The starting design is an 84-residue helical minibinder that lays its first two helices against ferrous iron transport protein A from a Gemmatimonadota bacterium. All structures and outcomes described here come from computational prediction, not from experiment.

Target sequence: MTVEFPLHFMHQGERGRVVGIRWGEEDVAQRLAEMGFEKGVPFEVVAYDEKHGMTVRLKDRELTIVPWLAPVIYATEVPPE

Starting design: SEEEEEERRERERRYKEEMIEYIRELLKEIKKLLKKKGKKGIDEEVRILVFIAKPMIESLLENADEDEREEVDELYEELYKALQ

In helix 1, Y15, E18, M19 and Y22 surround the target's F9, while R11 and R14 form salt bridges with its E77 and E14. In helix 2, I48, F51 and P55 cover the target loop from R22 to E25, and M56 reaches the target's P6 and F9. Each variant is compared with the template, the best design up to that point.

The substitution S59->A, in helix 2, is predicted to be helpful. Serine only grazes the target's E4, R22 and Y74, whereas alanine settles against Y74, and helix 1 gains contacts with the target's F5 and M10. A small, nonpolar, helix-favoring residue probably seats better beside the aromatic ring. This variant becomes the template.

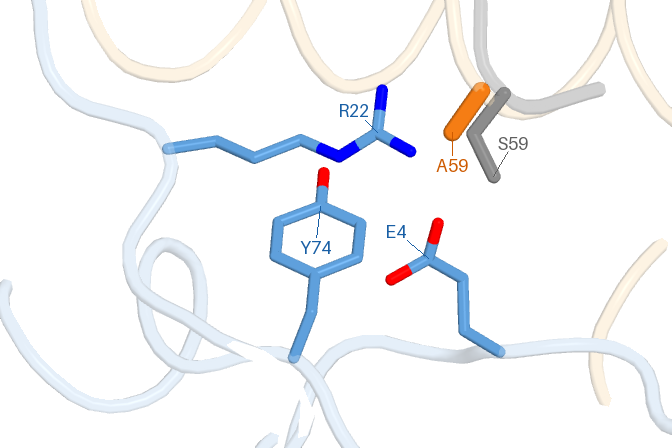
S59->A near the target's E4, R22 and Y74, with the old side chain gray, the new one orange and target residues blue. These views use one predicted model apiece and draw its polar contacts as dashes; the text follows the consensus of the predictions, so the two can differ.

E18->L, in helix 1, is expected to hurt badly. The glutamate lies against the target's F9, and with leucine the complex cannot be modelled reliably. The contacts do not explain this, since leucine would ordinarily suit an aromatic neighbor.

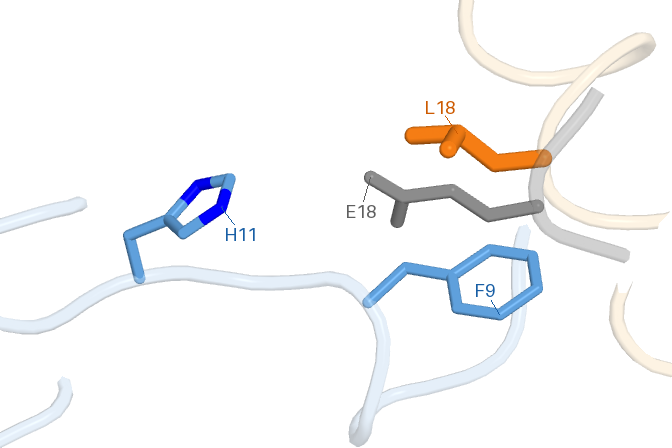
E18->L beside the target's F9 and H11.

Together, R8->M, Y15->I, I52->F and E62->D are predicted to be harmful. M8 gains contacts around the target's E77 to P80, and F52 touches its V72 instead of P71. However, I15 keeps only the target's F5, giving up F9, M10 and a hydrogen bond to E14, and the shorter D62 loses a salt bridge to the target's R22. Either loss could contribute.

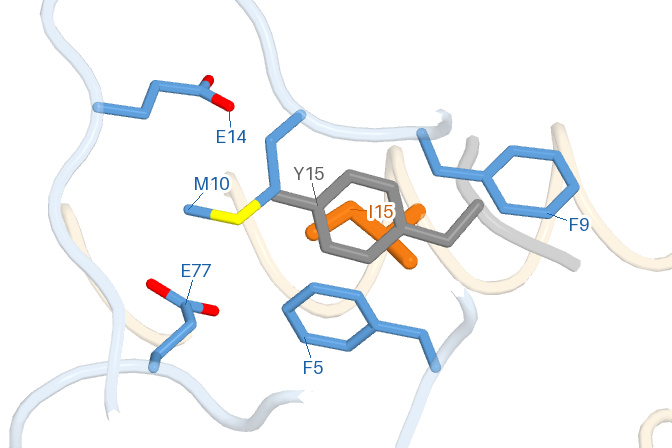
Y15->I among the target's F5, F9, M10, E14 and E77.

R11->K is predicted to be harmless. Lysine preserves the salt bridge to the target's E77 and adds one to its E14, so either cation appears to suit this acidic spot. With no clear gain, the template keeps arginine.

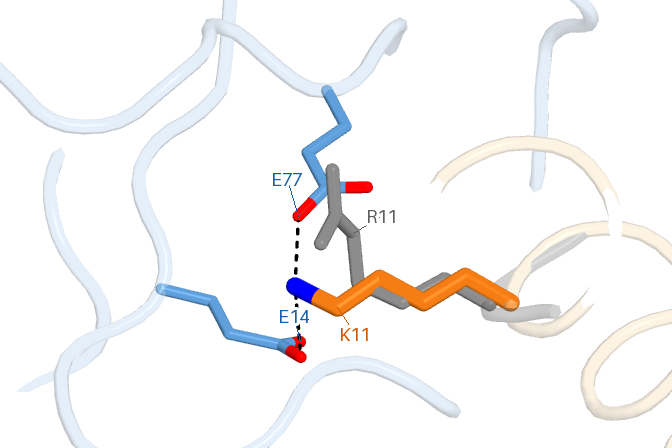
R11->K with the target's E14 and E77.

The variant carrying M19->Q, Y22->F, R47->G and E62->R is expected to hurt severely. No dependable placement emerges, leaving only the old contacts to reason from. Glutamine puts a polar group where M19 meets the target's F5, P6 and F9, and phenylalanine removes a hydroxyl near its H8 and P71. The other substitutions remove the binder's salt-bridge partners for the target's E25 and R22.

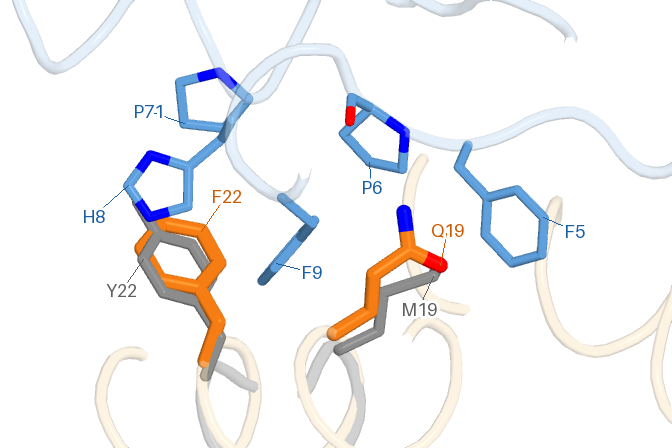
Y22->F and M19->Q, overlaid on the template's pose, with the target's F5, P6, H8, F9 and P71.

In a binder loop, D65->E is predicted to be harmless. Neither acid has a lasting contact with the target, and the template stays as it is.

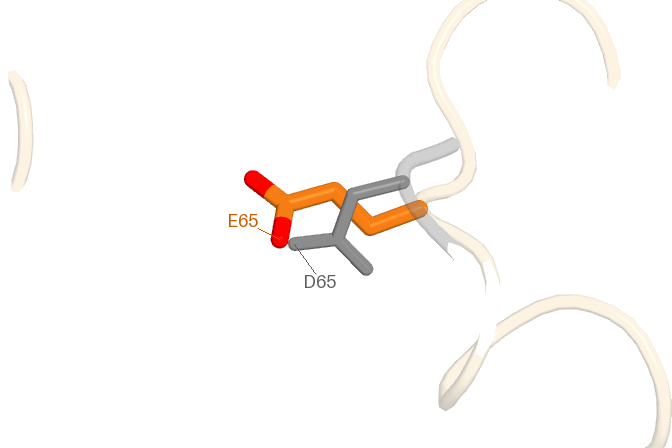
D65->E, with no target residue near enough to draw.

Combining V46->I, F51->I, A59->S and E77->K is expected to hurt. The binder's positions 46 and 77 lie off the interface. I51 retains the target's W23 but lets go of G24 and E25, while S59 trades contact with the target's Y74 for a hydrogen bond to its E4 backbone. Undoing the earlier alanine gain plausibly accounts for some of the decline.

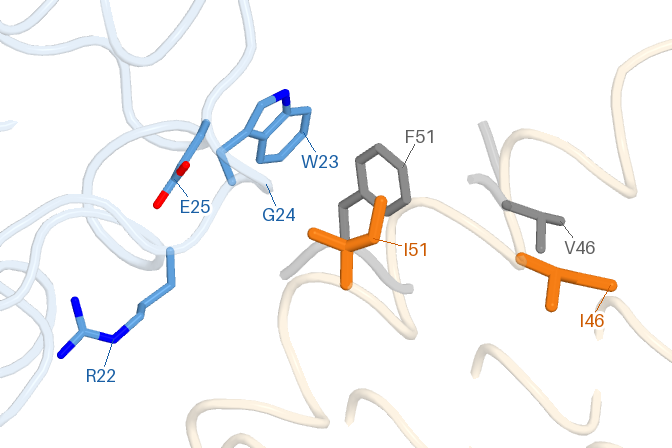
F51->I and V46->I, shown with the target's R22 to E25.

The set R14->Y, Y15->F, R47->N and F51->Q is predicted to be harmful. Y14 and N47 forfeit salt bridges to the target's E14 and E25, and F15 lacks the hydroxyl that bonded to E14. Q51 stays against the target's W23 and gains a hydrogen bond to the G24 backbone, but this apparently cannot offset the polar contacts lost.

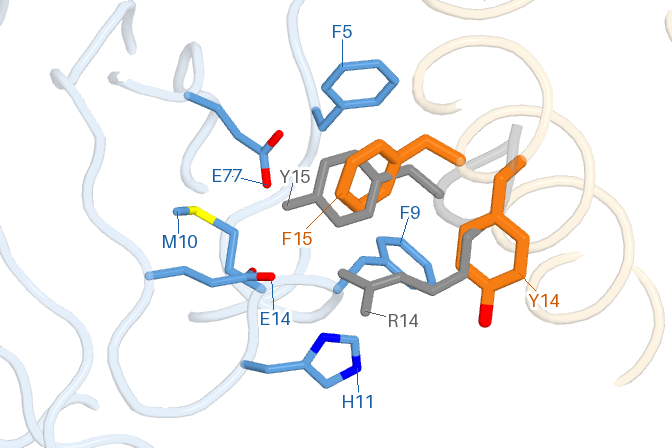
Y15->F and R14->Y with the target's F5, F9, M10, H11, E14 and E77.

Introducing E12->N, E18->L, F51->Q and N63->Q is expected to help. The new amides all hydrogen-bond to target backbone: N12 at M1 and V3, Q51 at G24, and Q63 at E4. Exposed loop backbone offers ready partners for such side chains, which may outweigh the binder's R14 losing its contacts. L18 rests against the target's F9 despite its poor showing alone, so its effect evidently depends on context. All four substitutions enter the template, though none can be credited individually.

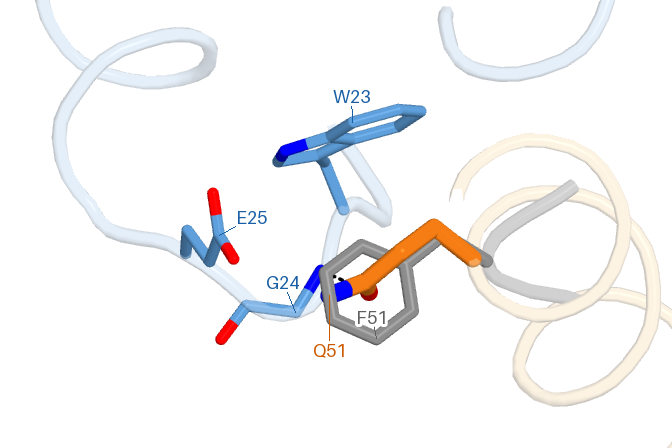
F51->Q alongside the target's W23, G24 and E25.

L18->W, Q51->V, M56->I and A59->E are together predicted to be very harmful, and the binder's position becomes uncertain. Tryptophan may crowd the target's F9, valine cannot bond to its G24, and isoleucine introduces branching beside its P6. Glutamate also places a charge where alanine fitted against the target's R22 and Y74. Which matters most is unresolved.

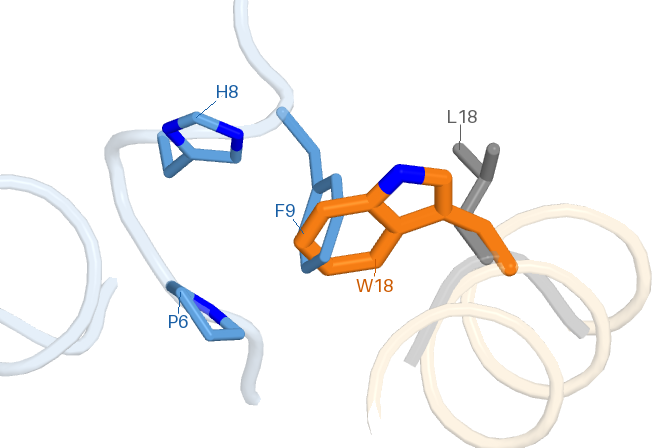
L18->W, superimposed on the template's pose, near the target's P6, H8 and F9.

With K16->R, R47->L, Q51->S and A59->V, the change is expected to hurt greatly. R16 leaves the target's V3, L47 cannot pair with its E25, and S51 keeps W23 but loses the G24 hydrogen bond. V59 retains alanine's partners, yet the nearby E62 loses its salt bridge to the target's R22. A weaker hold on that loop is a likely cause.

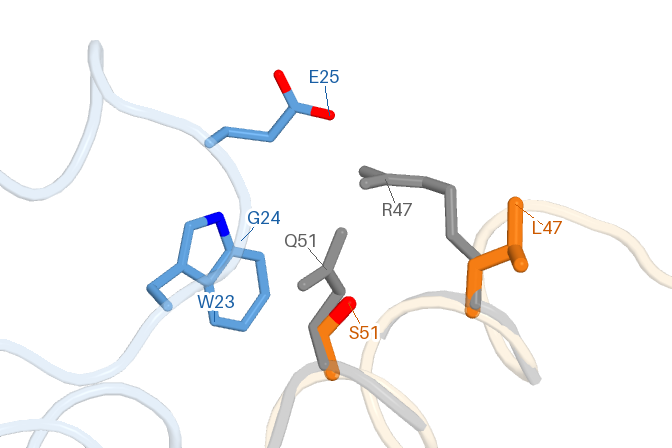
Q51->S and R47->L with the target's W23, G24 and E25.

Near the binder's N-terminus, E2->N, E4->T, R8->E and E10->R are jointly predicted to be helpful. Only position 8 engages the target, where glutamate hydrogen-bonds to T2 and arginine merely touched it. That bond may contribute, as may the altered charges along helix 1. All four are carried forward, and in this new template Y15 bonds to the target's E77 and Q51 also reaches its E25.

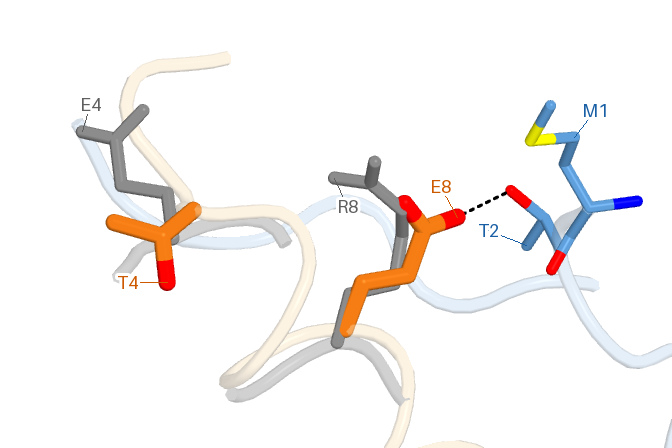
R8->E and E4->T, shown with the target's M1 and T2.

I23->S, in helix 1, is expected to hurt. Neither side chain engages the target, yet Y15 loses the target's V3, Y22 its P71, and Q51 the bond to its E25. Isoleucine probably supports the binder's own core, holding the interface residues in position.

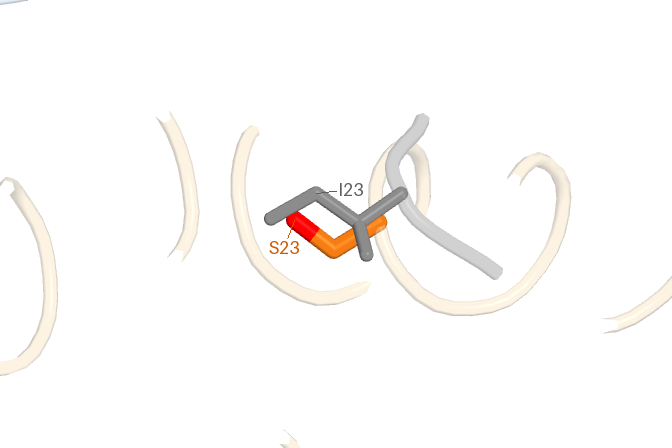
I23->S, with no target residue within drawing range.

The substitutions E8->M, R11->I, Y15->H and Q51->N are predicted to be harmful as a group. M8 gives up the hydrogen bond to the target's T2, while I11, like the arginine before it, makes only glancing contact. H15 still bonds to the target's E77 but loses V3 and F9, and the shorter N51 keeps the bond to its G24 without reaching E25. Reduced reach at positions 15 and 51 is a reasonable explanation.

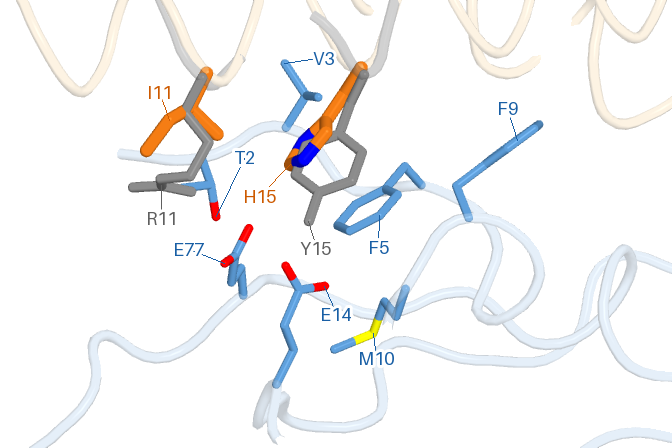
Y15->H and R11->I with the target's T2, V3, F5, F9, M10, E14 and E77.

Making S1->F, Y22->W, Q51->I and Q63->R at once is expected to hurt severely, and yields no trustworthy arrangement of the complex. Position 1 had no target partner. Tryptophan may be too bulky between the target's H8, F9 and P71, and the other substitutions remove the glutamines that bonded to its G24, E25 and E4.

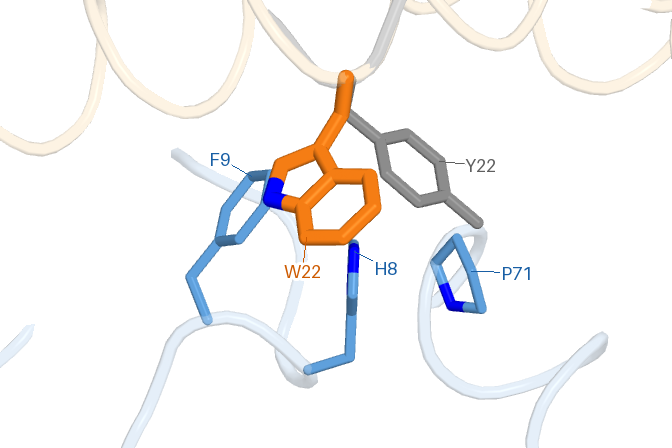
Y22->W, placed on the template's pose, with the target's H8, F9 and P71.

L61->E, in helix 2, is predicted to be harmless. Neither residue contacts the target, and although Q51 loses its bond to the target's E25, the result is essentially unchanged. The template retains leucine.

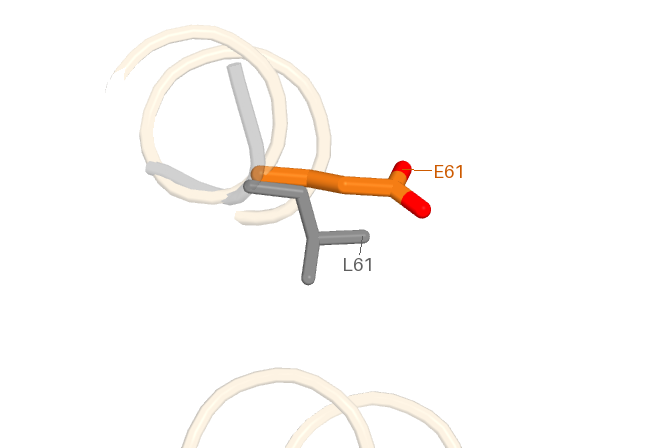
L61->E, with no target residue close enough to show.

The best design overall therefore carries E2->N, E4->T, R8->E, E10->R, E12->N, E18->L, F51->Q, S59->A and N63->Q. Its modelled interface is confident, and its predicted binding is far better than that of the starting design.

Final design: SNETEEEERRRNRRYKELMIEYIRELLKEIKKLLKKKGKKGIDEEVRILVQIAKPMIEALLEQADEDEREEVDELYEELYKALQ

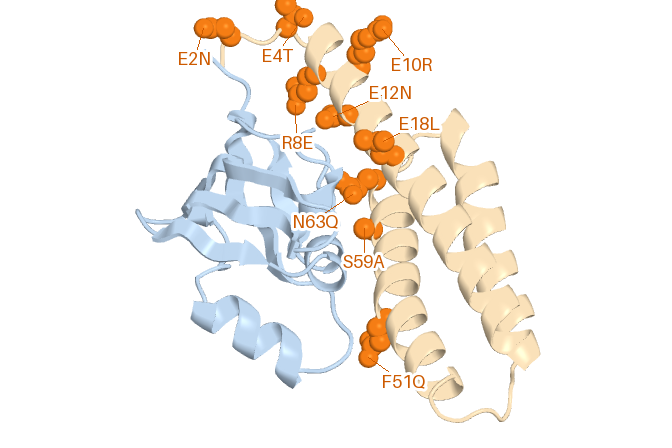
The final complex, with the target pale blue, the binder pale orange and side chains that differ from the start as orange spheres.

For this target, the predictions favor a nonpolar center edged with hydrogen bonds. The binder's Y15, M19, Y22 and M56, joined in context by L18, cover the patch around the target's F5, P6 and F9, with tyrosine at 15 offering both a broad ring and a hydroxyl for a neighboring acid. Position 59 prefers a small alanine against the target's Y74. At the edges, the favored design uses E8, N12 and Q63 to bond to the target's N-terminal segment, and I48, Q51, P55 and E62 to hold its R22 to E25 loop through nonpolar contact, hydrogen bonds and a salt bridge.

The predictions disfavor a small polar residue at binder position 23 and, on the weaker evidence of combined substitutions, replacing Y15, placing tryptophan at 18 or 22, shortening Q51, or removing the charge at 47 or 62. Position 18 shows that a substitution is best judged together with those that accompany it.